The starting design was an antibody Fv set against small nuclear ribonucleoprotein E from teleost fish. All structures here were computed, and every verdict on binding came from a predicted score for the interface rather than a measurement.

Target: MAYRGQGQKVQKVMVQPINLIFRYLQNRSRIQVWLYEQVNMRIEGCIIGFDEYMNLVLDDAEEVHMKTKNRKPLGRIMLKGDNITLLQSVSN

Starting Fv, numbered sequentially along each chain: VH: EVQLVESGGGLVQPDGSLRLSCAVSGYSVTGFTLWNWIRQTPGKGLEWVASVDGSGSTDYNPSVKGRITISRDGSKNTFYLQMNSLRAEDTAVYYCAKVKIGIGSAPFAVWGQGTLVTVSS VL: DIQLTQSPSSLSASVGDRVTITCRASKSISNGRLNFLNWYQQKPGRAPKLLIYAASSLESGVPSRFSGSGSGTDFTLTISSLQPEDFATYYCQQFRVVPFTFGQGTKVEIK

A model of the two together, with the target as the first chain:
């Protein structure tokens, strides 16, 4: 659950239904992850797991720099759910 | 501790309607999880009926499409199964269940005790 | 739809026996990394209880005599030394695609 507090970072409410996240997991879809308060860089990868806090384990992950379009391979990573704003399929 | 309690079962006539309720304690019904109805008969065994997640997104078994609606109500911390145009094959024990979200699976980890729905012929 | 067929449909066994139950899927329930297969135990008059998830992961509080194995279309639940409380019906269930489906069950009875 998102919360709001005076003078605190506002954790954004997750906008994606869990059923869609299950579809990404089931189909090995490559997704792009939008990060809280980060407009210049996103993470791409394939979901191989997630938990009740929307922490994600991504495989074949990359940093994608939005201005330069440069990519930095990351391998297998875990993303903390409280840093995630949006999940989006890269392959239509 | 998450607990689920079904209610609303009973005897209903063919083509009738019935609404089942699953009262949830220990977790918000609008939380990040999947809420399910699963039914069981001696002849068909266990059959998944429908799911709703905390955002309100739904999935249905094609076998019940058009006759059954799953929903949830955050103010009552309850989710529901509205069943219309009931038939004899809908006679079953209906369980509500919550998934456990984890690496690689979302099994039905928490179940209610079930409520019997009987559609008389 | 993915159909799950369990073998055997029923069996009789004695306390201490090793019991093996198979579940065969009509289509692969693997995505190349994960196997979307769960196992449940059900006693009469009670709701199913989760035993194994993701084909081989043991649920918390479930005795270590229970184990799961397999991949793709062929999966196995094993009880290494059957105990009196293990006489029940066992179901496999897939979470690969909607509609989620269960096997028809395997009843384990006292010999």
């Amino acid at each position: 659950m998102a919360y709001r507090g005076q003078g605190q970072k506002v954790q954004k409410v997750m906008v994606q239904p869990i059923n869609l996240i299950f579809r990404y997991l089931q189909n090995r879809s490559r997704i792009q992850v939008w990060l809280y308060e980060q407009v210049n860089m996103r993470i791409e990868g394939c979901i191989i797991g997630f938990d009740e806090y929307m922490n994600l384990v991504l495989d074949d992950a990359e940093e994608v720099h939005m201005k330069t379009k440069n990519r930095k391979p990351l391998g297998r990573i875990m993303l903390k759910g409280d840093n995630i704003t949006l999940l989006q399929s890269v392959s239509n | 501790e998450v607990q689920l309690v079904e209610s609303g079962g009973g005897l209903v006539q063919p083509d009738g309607s019935l609404r089942l309720s699953c009262a949830v304690s220990g977790y918000s019904v609008t939380g990040f999880t999947l809420w399910n109805w699963i039914r069981q008969t001696p002849g068909k065994g266990l059959e998944w009926v429908a799911s709703v997640d905390g955002s309100g997104s739904t999935d249905y078994n094609p076998s019940v499409k058009g006759r059954i609606t799953i929903s949830r109500d955050g103010s009552k911390n309850t989710f529901y199964l509205q069943m219309n145009s009931l038939r004899a094959e809908d006679t079953a024990v209906y369980y509500c269940a919550k998934v456990k979200i984890g690496i690689g699976s979302a099994p039905f980890a928490v179940w209610g005790q079930g409520t019997l729905v009987t559609v008389s012929s | 739809d993915i159909q799950l067929t369990q073998s055997p449909s029923s069996l009789s066994a004695s306390v201490g026996d090793r019991v093996t139950i198979t579940c065969r899927a009509s289509k692969s329930i693997s995505n190349g990394r994960l196997n979307f297969l769960n196992w449940y135990q059900q006693k009469p008059g009670r709701a199913p209880k989760l035993l194994i998830y993701a084909a081989s992961s043991l649920e918390s509080g479930v005795p270590s005599r229970f184990s799961g194995s397999g991949s793709g279309t062929d999966f196995t639940l094993t009880i290494s030394s059957l105990q009196p409380e293990d006489f029940a019906t066992y179901y496999c269930q897939q979470f690969r695609v909607v509609p989620f489906t269960f096997g028809q069950g395997t009843k384990v009875e006292i010999k």

VH F32 and I101 shared a patch formed by target I18, F50, D51 and E52. VH A106 and VL F95 lay against target F22, while CDR-L1 covered target L25, Q26 and R28. Salt bridges joined VH D59 to target R23, VH K98 to target E52, and VL R33 to target D59. Each candidate was compared with the best design so far, called the template.

The first candidate combined VH D53N and A106L. D53 had rested on target P17 and I18, hydrogen bonding to the I18 backbone, and A106 had touched F22. The pair came out ahead in the prediction and became the template. N53 hydrogen bonded to target N19, L106 reached both I18 and F22, and VL F36 gained contact with F22. The amide pairing or the fuller hydrophobic cover could have been responsible.

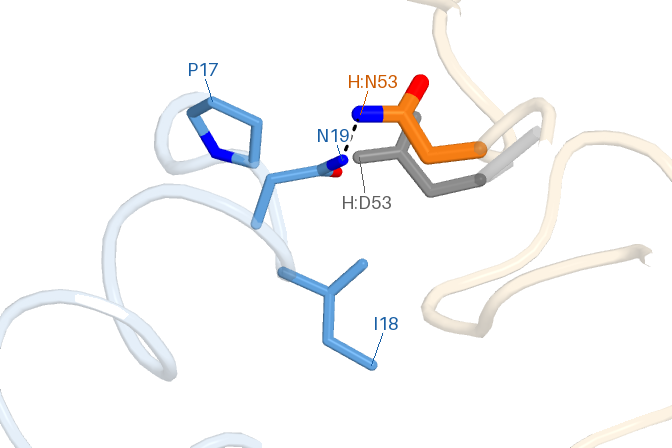
VH D53N beside target P17, I18 and N19, with the old side chain gray, the new one orange and the target blue. In every panel, a dashed line is a polar contact in that particular model; the text counts only contacts that most of the models share.

VH I103T altered a CDR-H3 residue that, in the new template, only grazed target I48 and F50. Predicted affinity was essentially unchanged, and the template was kept. Threonine still brushed F50, suggesting that the isoleucine's greater hydrophobicity had contributed little.

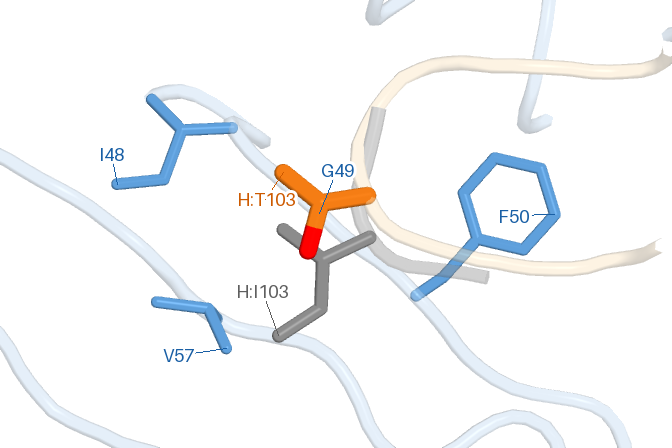
VH I103T with target I48, G49, F50 and V57.

VL F36Y added a hydroxyl to the ring lying against target F22, L25 and Q26. Predicted binding was much weaker, and the complex could not be modelled reliably. The hydroxyl may have lacked room or a hydrogen-bonding partner against this stretch of helix.

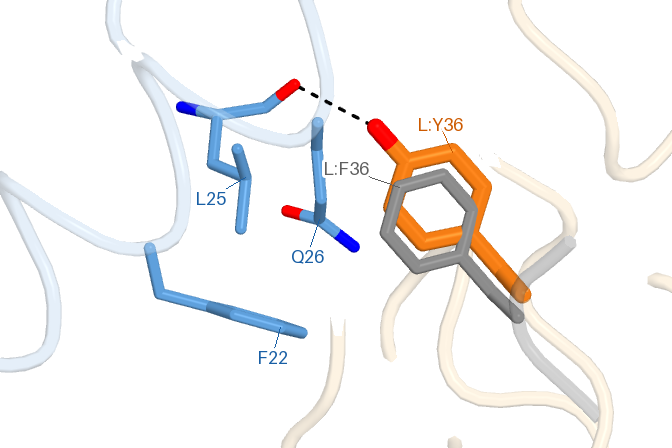
VL F36Y with target F22, L25 and Q26.

VH G31R was paired with VL N31I. The glycine had no lasting contact, whereas the asparagine hydrogen bonded to the backbone of target L25 and Q26 and leaned on R28. This candidate fell far behind in the prediction, with no dependable binding geometry. Isoleucine lacks the amide that can satisfy backbone groups at a helix end, though the new arginine could also have been at fault.

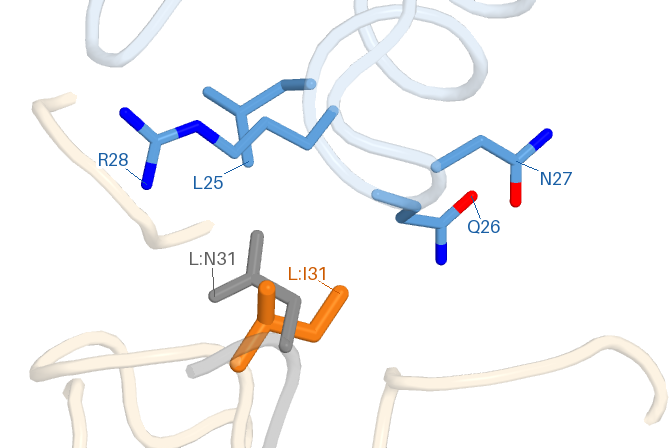
VL N31I with target L25, Q26, N27 and R28.

The same asparagine changed in VL N31D, alongside VH I101T, which replaced a side chain seated on target I18, F50, D51 and E52. Predicted affinity decreased. T101 hydrogen bonded to the backbone of F50 and E52, but neither it nor VH L106 packed against I18. D31 bonded to R28 through its own backbone and lost the bonds to L25 and Q26. These losses apparently outweighed gains that included a salt bridge from VH D59 to target R23.

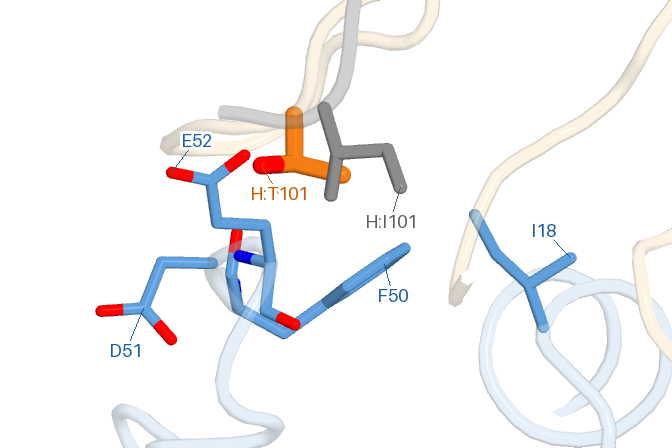
VH I101T with target I18, F50, D51 and E52.

VH G102I put a branched side chain on a residue that just skimmed target F50. The candidate drew level with the template by the score and was not adopted. Isoleucine made only the same marginal contact, so its bulk probably found little to fill.

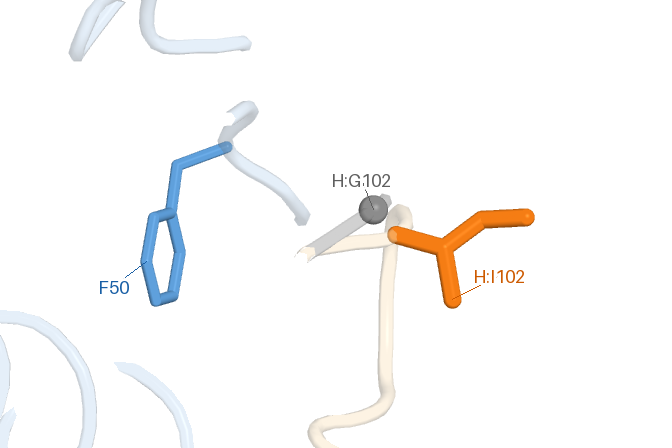
VH G102I beside target F50.

Next came VH F32Y, D59E and G104A with VL R33Q. F32 had covered target I18, I21, F50, E52 and M54, VH D59 had brushed N19, and G104 had skirted L25 and I48 to F50. R33 had touched target I48 and paired with target D59, while lying near the like charges of R28 and R76. The result was a poorer predicted binder. Y32 bonded to the Q16 backbone but left I21, E59 formed a salt bridge with R23, and A104 stayed peripheral. Q33 rested on R28, giving up I48 and the salt bridge. That was a plausible cost, though no substitution was tested separately.

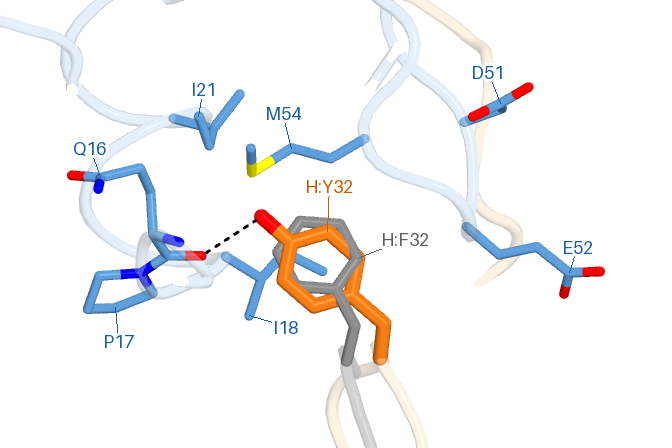
VH F32Y with target Q16, P17, I18, I21, D51, E52 and M54.

VH I103R introduced a charge where isoleucine had grazed target I48 and F50. Predicted affinity increased, and this candidate became the template. The arginine held no persistent contact, although VL R33 was no longer close to target R76. The contacts did not clearly explain the gain; an exposed position may simply have suited a long, charged side chain.

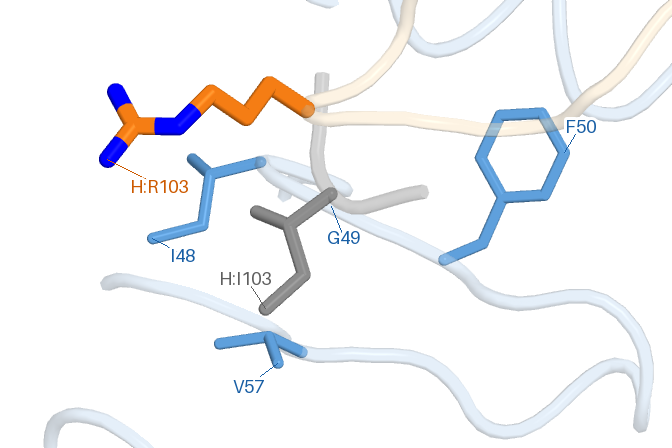
VH I103R with target I48, G49, F50 and V57.

VH N53Y and V99P replaced the hydrogen-bonding partner of target N19 and a valine at the fringe of I18. Together they were markedly inferior by the score. Y53 lay against I18 and N19 without the hydrogen bond, P99 made no regular contact, and VL R33 again approached target R76. The missing bond may have mattered, or proline may have strained the base of CDR-H3.

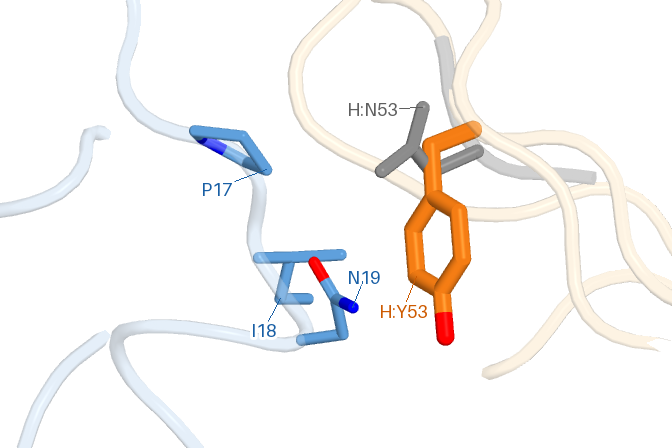
VH N53Y with target P17, I18 and N19.

VH I101L moved the branch point of the side chain on target I18, F50, D51 and E52. Predicted binding was weaker, so the template stood. Leucine touched the same residues, and VH G102 even gained a backbone hydrogen bond to F50. The contacts left the decline unexplained, although leucine's shape may have fitted less well among these particular neighbors.

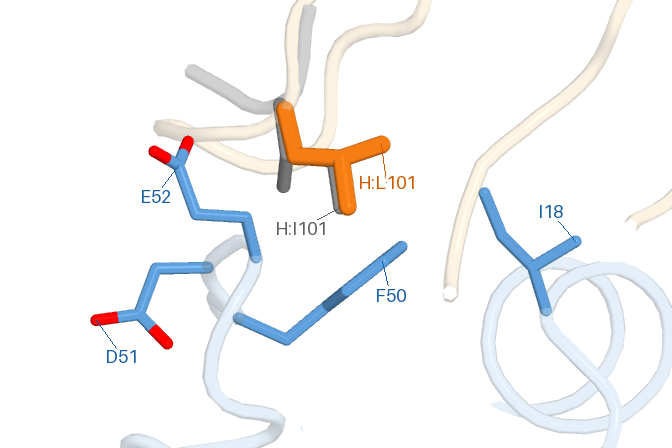
VH I101L with target I18, F50, D51 and E52, the old binder overlaid on the new pose.

Another candidate carried VH Y27N, F32W, L34Q and K100D. Y27 had lightly touched target E52, L34 had brushed I18 and N19, and K100 had no consistent partner, while F32 sat on I18, I21, F50, E52 and M54. Predicted affinity dropped sharply, and no trustworthy pose emerged. Tryptophan may have crowded the patch, or glutamine may have been too polar beside I18, but the effects could not be separated.

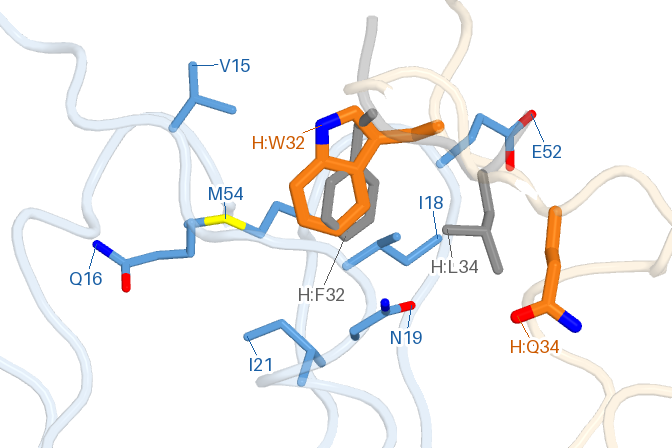
VH F32W and L34Q with target V15, Q16, I18, N19, I21, E52 and M54.

VH T33E and D59S were combined with VL N31D and F36L. The VH residues had only skimmed target I18 and N19, respectively, whereas N31 bonded to L25, Q26 and R28, and F36 covered F22, L25 and Q26. This was a far poorer predicted binder, whose placement was uncertain. Losing both the amide and the aromatic ring plausibly undermined the hold of CDR-L1 on the helix.

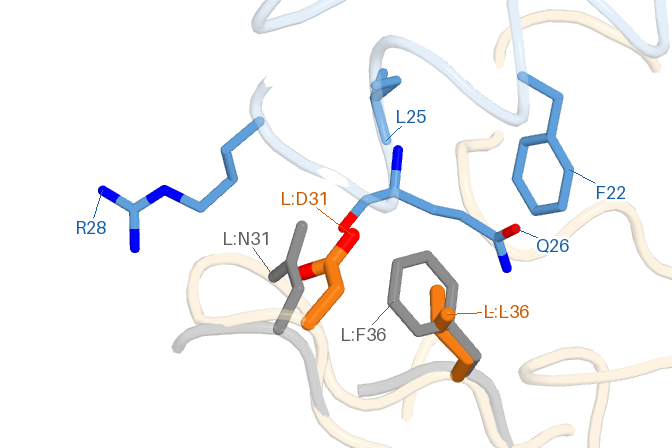
VL N31D and F36L with target F22, L25, Q26 and R28, the variant overlaid on the earlier design's pose.

VH I101L was tried again, now with VH L106A, VH A109D and VL V98L. I101 had occupied its patch on target I18 and F50 to E52, L106 had touched I18 and F22, and the other two had no stable contacts. The combination was superior by the score and became the template. L101 now also reached F22, as did VH L34, while A106 kept F22 and VL F36 lost it. VH N53 gained I18, G102 bonded to the F50 backbone, and D109 and L98 still lacked partners. Since I101L alone had been unfavorable, shrinking residue 106 may have made room for it, though the other substitutions could have contributed.

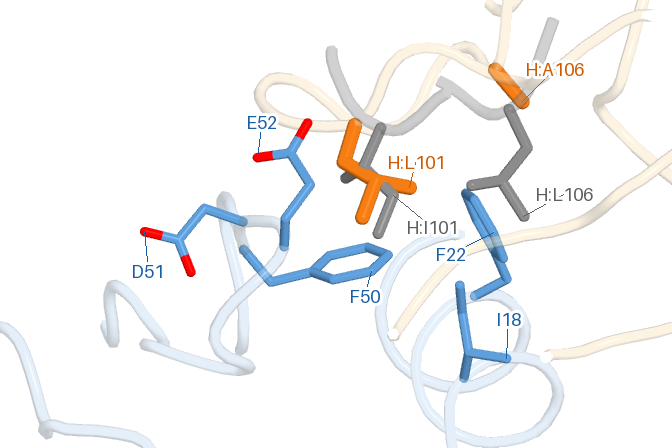
VH I101L and L106A with target I18, F22, F50, D51 and E52.

VH F32R and N53T changed the ring spanning target Q16 to I18, F50, E52 and M54, and the amide that touched I18 and bonded to N19. Predicted binding weakened greatly. R32 bonded to the E52 backbone but no longer covered Q16, P17 or F50. T53 touched I18 and N19 without a hydrogen bond, and VH L101 lost I18. Even beside a glutamate, arginine seemed a poor stand-in for the ring, although threonine may have shared the blame.

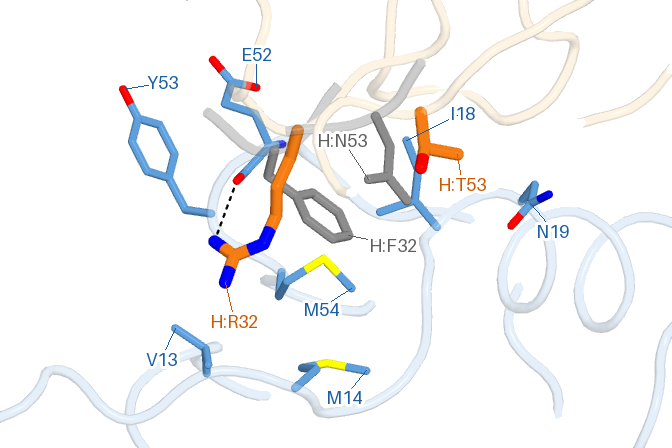
VH F32R and N53T with target V13, M14, I18, N19, E52, Y53 and M54.

VH L34P, D59N, G102A and R103Y were introduced together. L34 had rested on target I18 and F22, VH D59 had bonded to N19, G102 had bonded to the F50 backbone, and R103 had grazed L25 and I48. The candidate came out far behind in the prediction. Y103 spread over G49, F50, D51 and V57 and hydrogen bonded to D51, but P34 lost F22, and N59 and A102 lost their hydrogen bonds. The tyrosine's contacts apparently could not offset those losses or any distortion from proline.

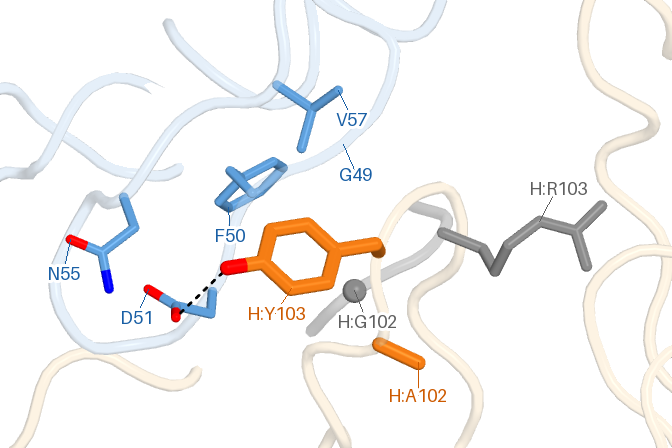
VH R103Y and G102A with target G49, F50, D51, N55 and V57.

VH T30N and S55G concerned residues bonded to target Q16, with S55 also resting on V15. Predicted binding stayed about the same, and the template remained. N30 kept the bond, which used its backbone, while G55 retained only a light touch on Q16. These side chains at the rim appeared dispensable.

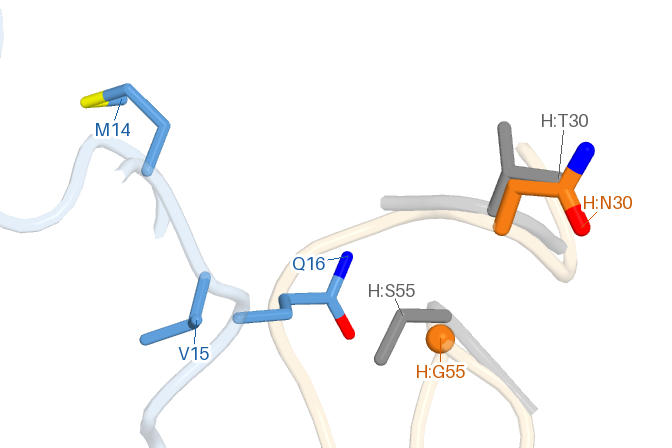
VH S55G and T30N with target M14, V15 and Q16.

VH G104E placed an acid where glycine had lain at the edge of target F22 and L25. Predicted affinity decreased steeply. Glutamate merely brushed L25 and I48, and VL L34 replaced VL R33 against I48. An unpaired charge beside nonpolar residues was probably costly, and the loop may also have needed glycine's flexibility.

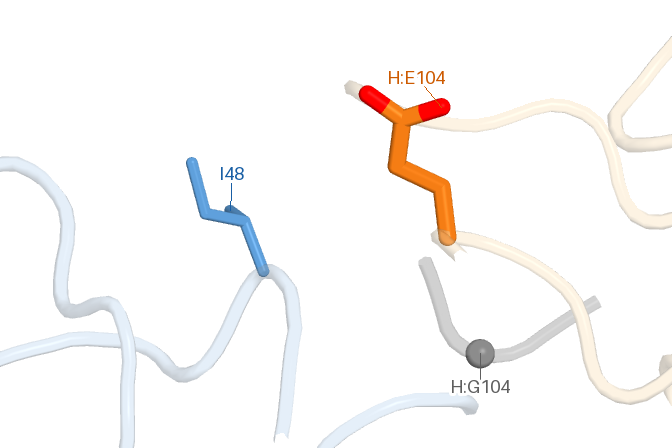
VH G104E beside target I48, the old binder overlaid on the new pose.

VH L34W and L101R replaced two leucines that shared target I18 and F22, with L101 also touching F50, D51 and E52. The candidate was far inferior by the score and yielded no credible pose. Despite the nearby acids, this hydrophobic center probably could not accommodate the charge, the extra bulk, or both.

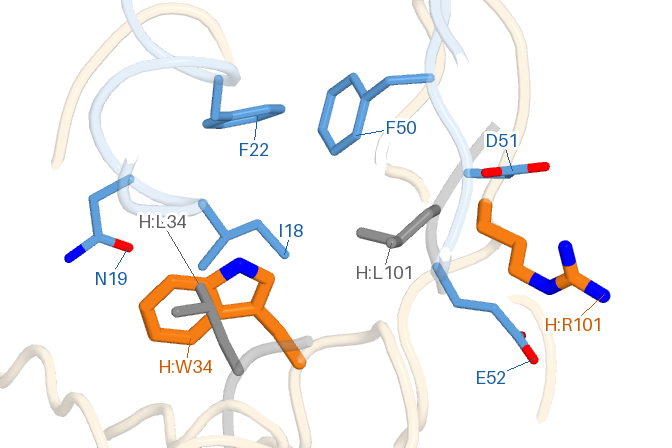
VH L101R and L34W with target I18, N19, F22, F50, D51 and E52.

The best design overall was thus the last template, which carried VH D53N, I101L, I103R and A109D and VL V98L, with VH A106 restored. It was a far better predicted binder than the start, and its interface was modelled with confidence.

Its sequence: VH: EVQLVESGGGLVQPDGSLRLSCAVSGYSVTGFTLWNWIRQTPGKGLEWVASVNGSGSTDYNPSVKGRITISRDGSKNTFYLQMNSLRAEDTAVYYCAKVKLGRGSAPFDVWGQGTLVTVSS VL: DIQLTQSPSSLSASVGDRVTITCRASKSISNGRLNFLNWYQQKPGRAPKLLIYAASSLESGVPSRFSGSGSGTDFTLTISSLQPEDFATYYCQQFRVLPFTFGQGTKVEIK

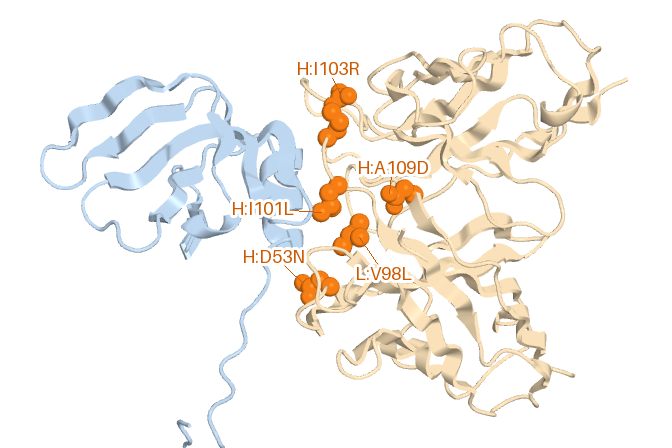
The whole final complex, with the target pale blue, the binder pale orange and the side chains that differ from the start as orange spheres.

The predictions favored close nonpolar cover of target I18, F22, F50 and M54, supplied by phenylalanine at VH 32 and leucines at VH 34 and 101, with that last leucine preferred only in a combination that included alanine at VH 106. On the VL side, they favored phenylalanines at 36 and 95 against the helix from F22 to Q26, and asparagine at 31 to meet its backbone. Hydrogen bonds bordered this core, from VH N53 and D59 to target N19 and from the VH G102 backbone to target F50, though support for most individual residues came only from combined substitutions.

The periphery allowed more freedom: VH 30 and 55 tolerated change, and VH 103 did best with arginine. The clearest things to avoid were a hydroxyl on VL F36 and an acid at VH 104. Candidates that brought charge or larger rings into the core, or proline into the loops, also fared poorly in the predictions, and new polar contacts did not rescue those that gave up hydrophobic packing.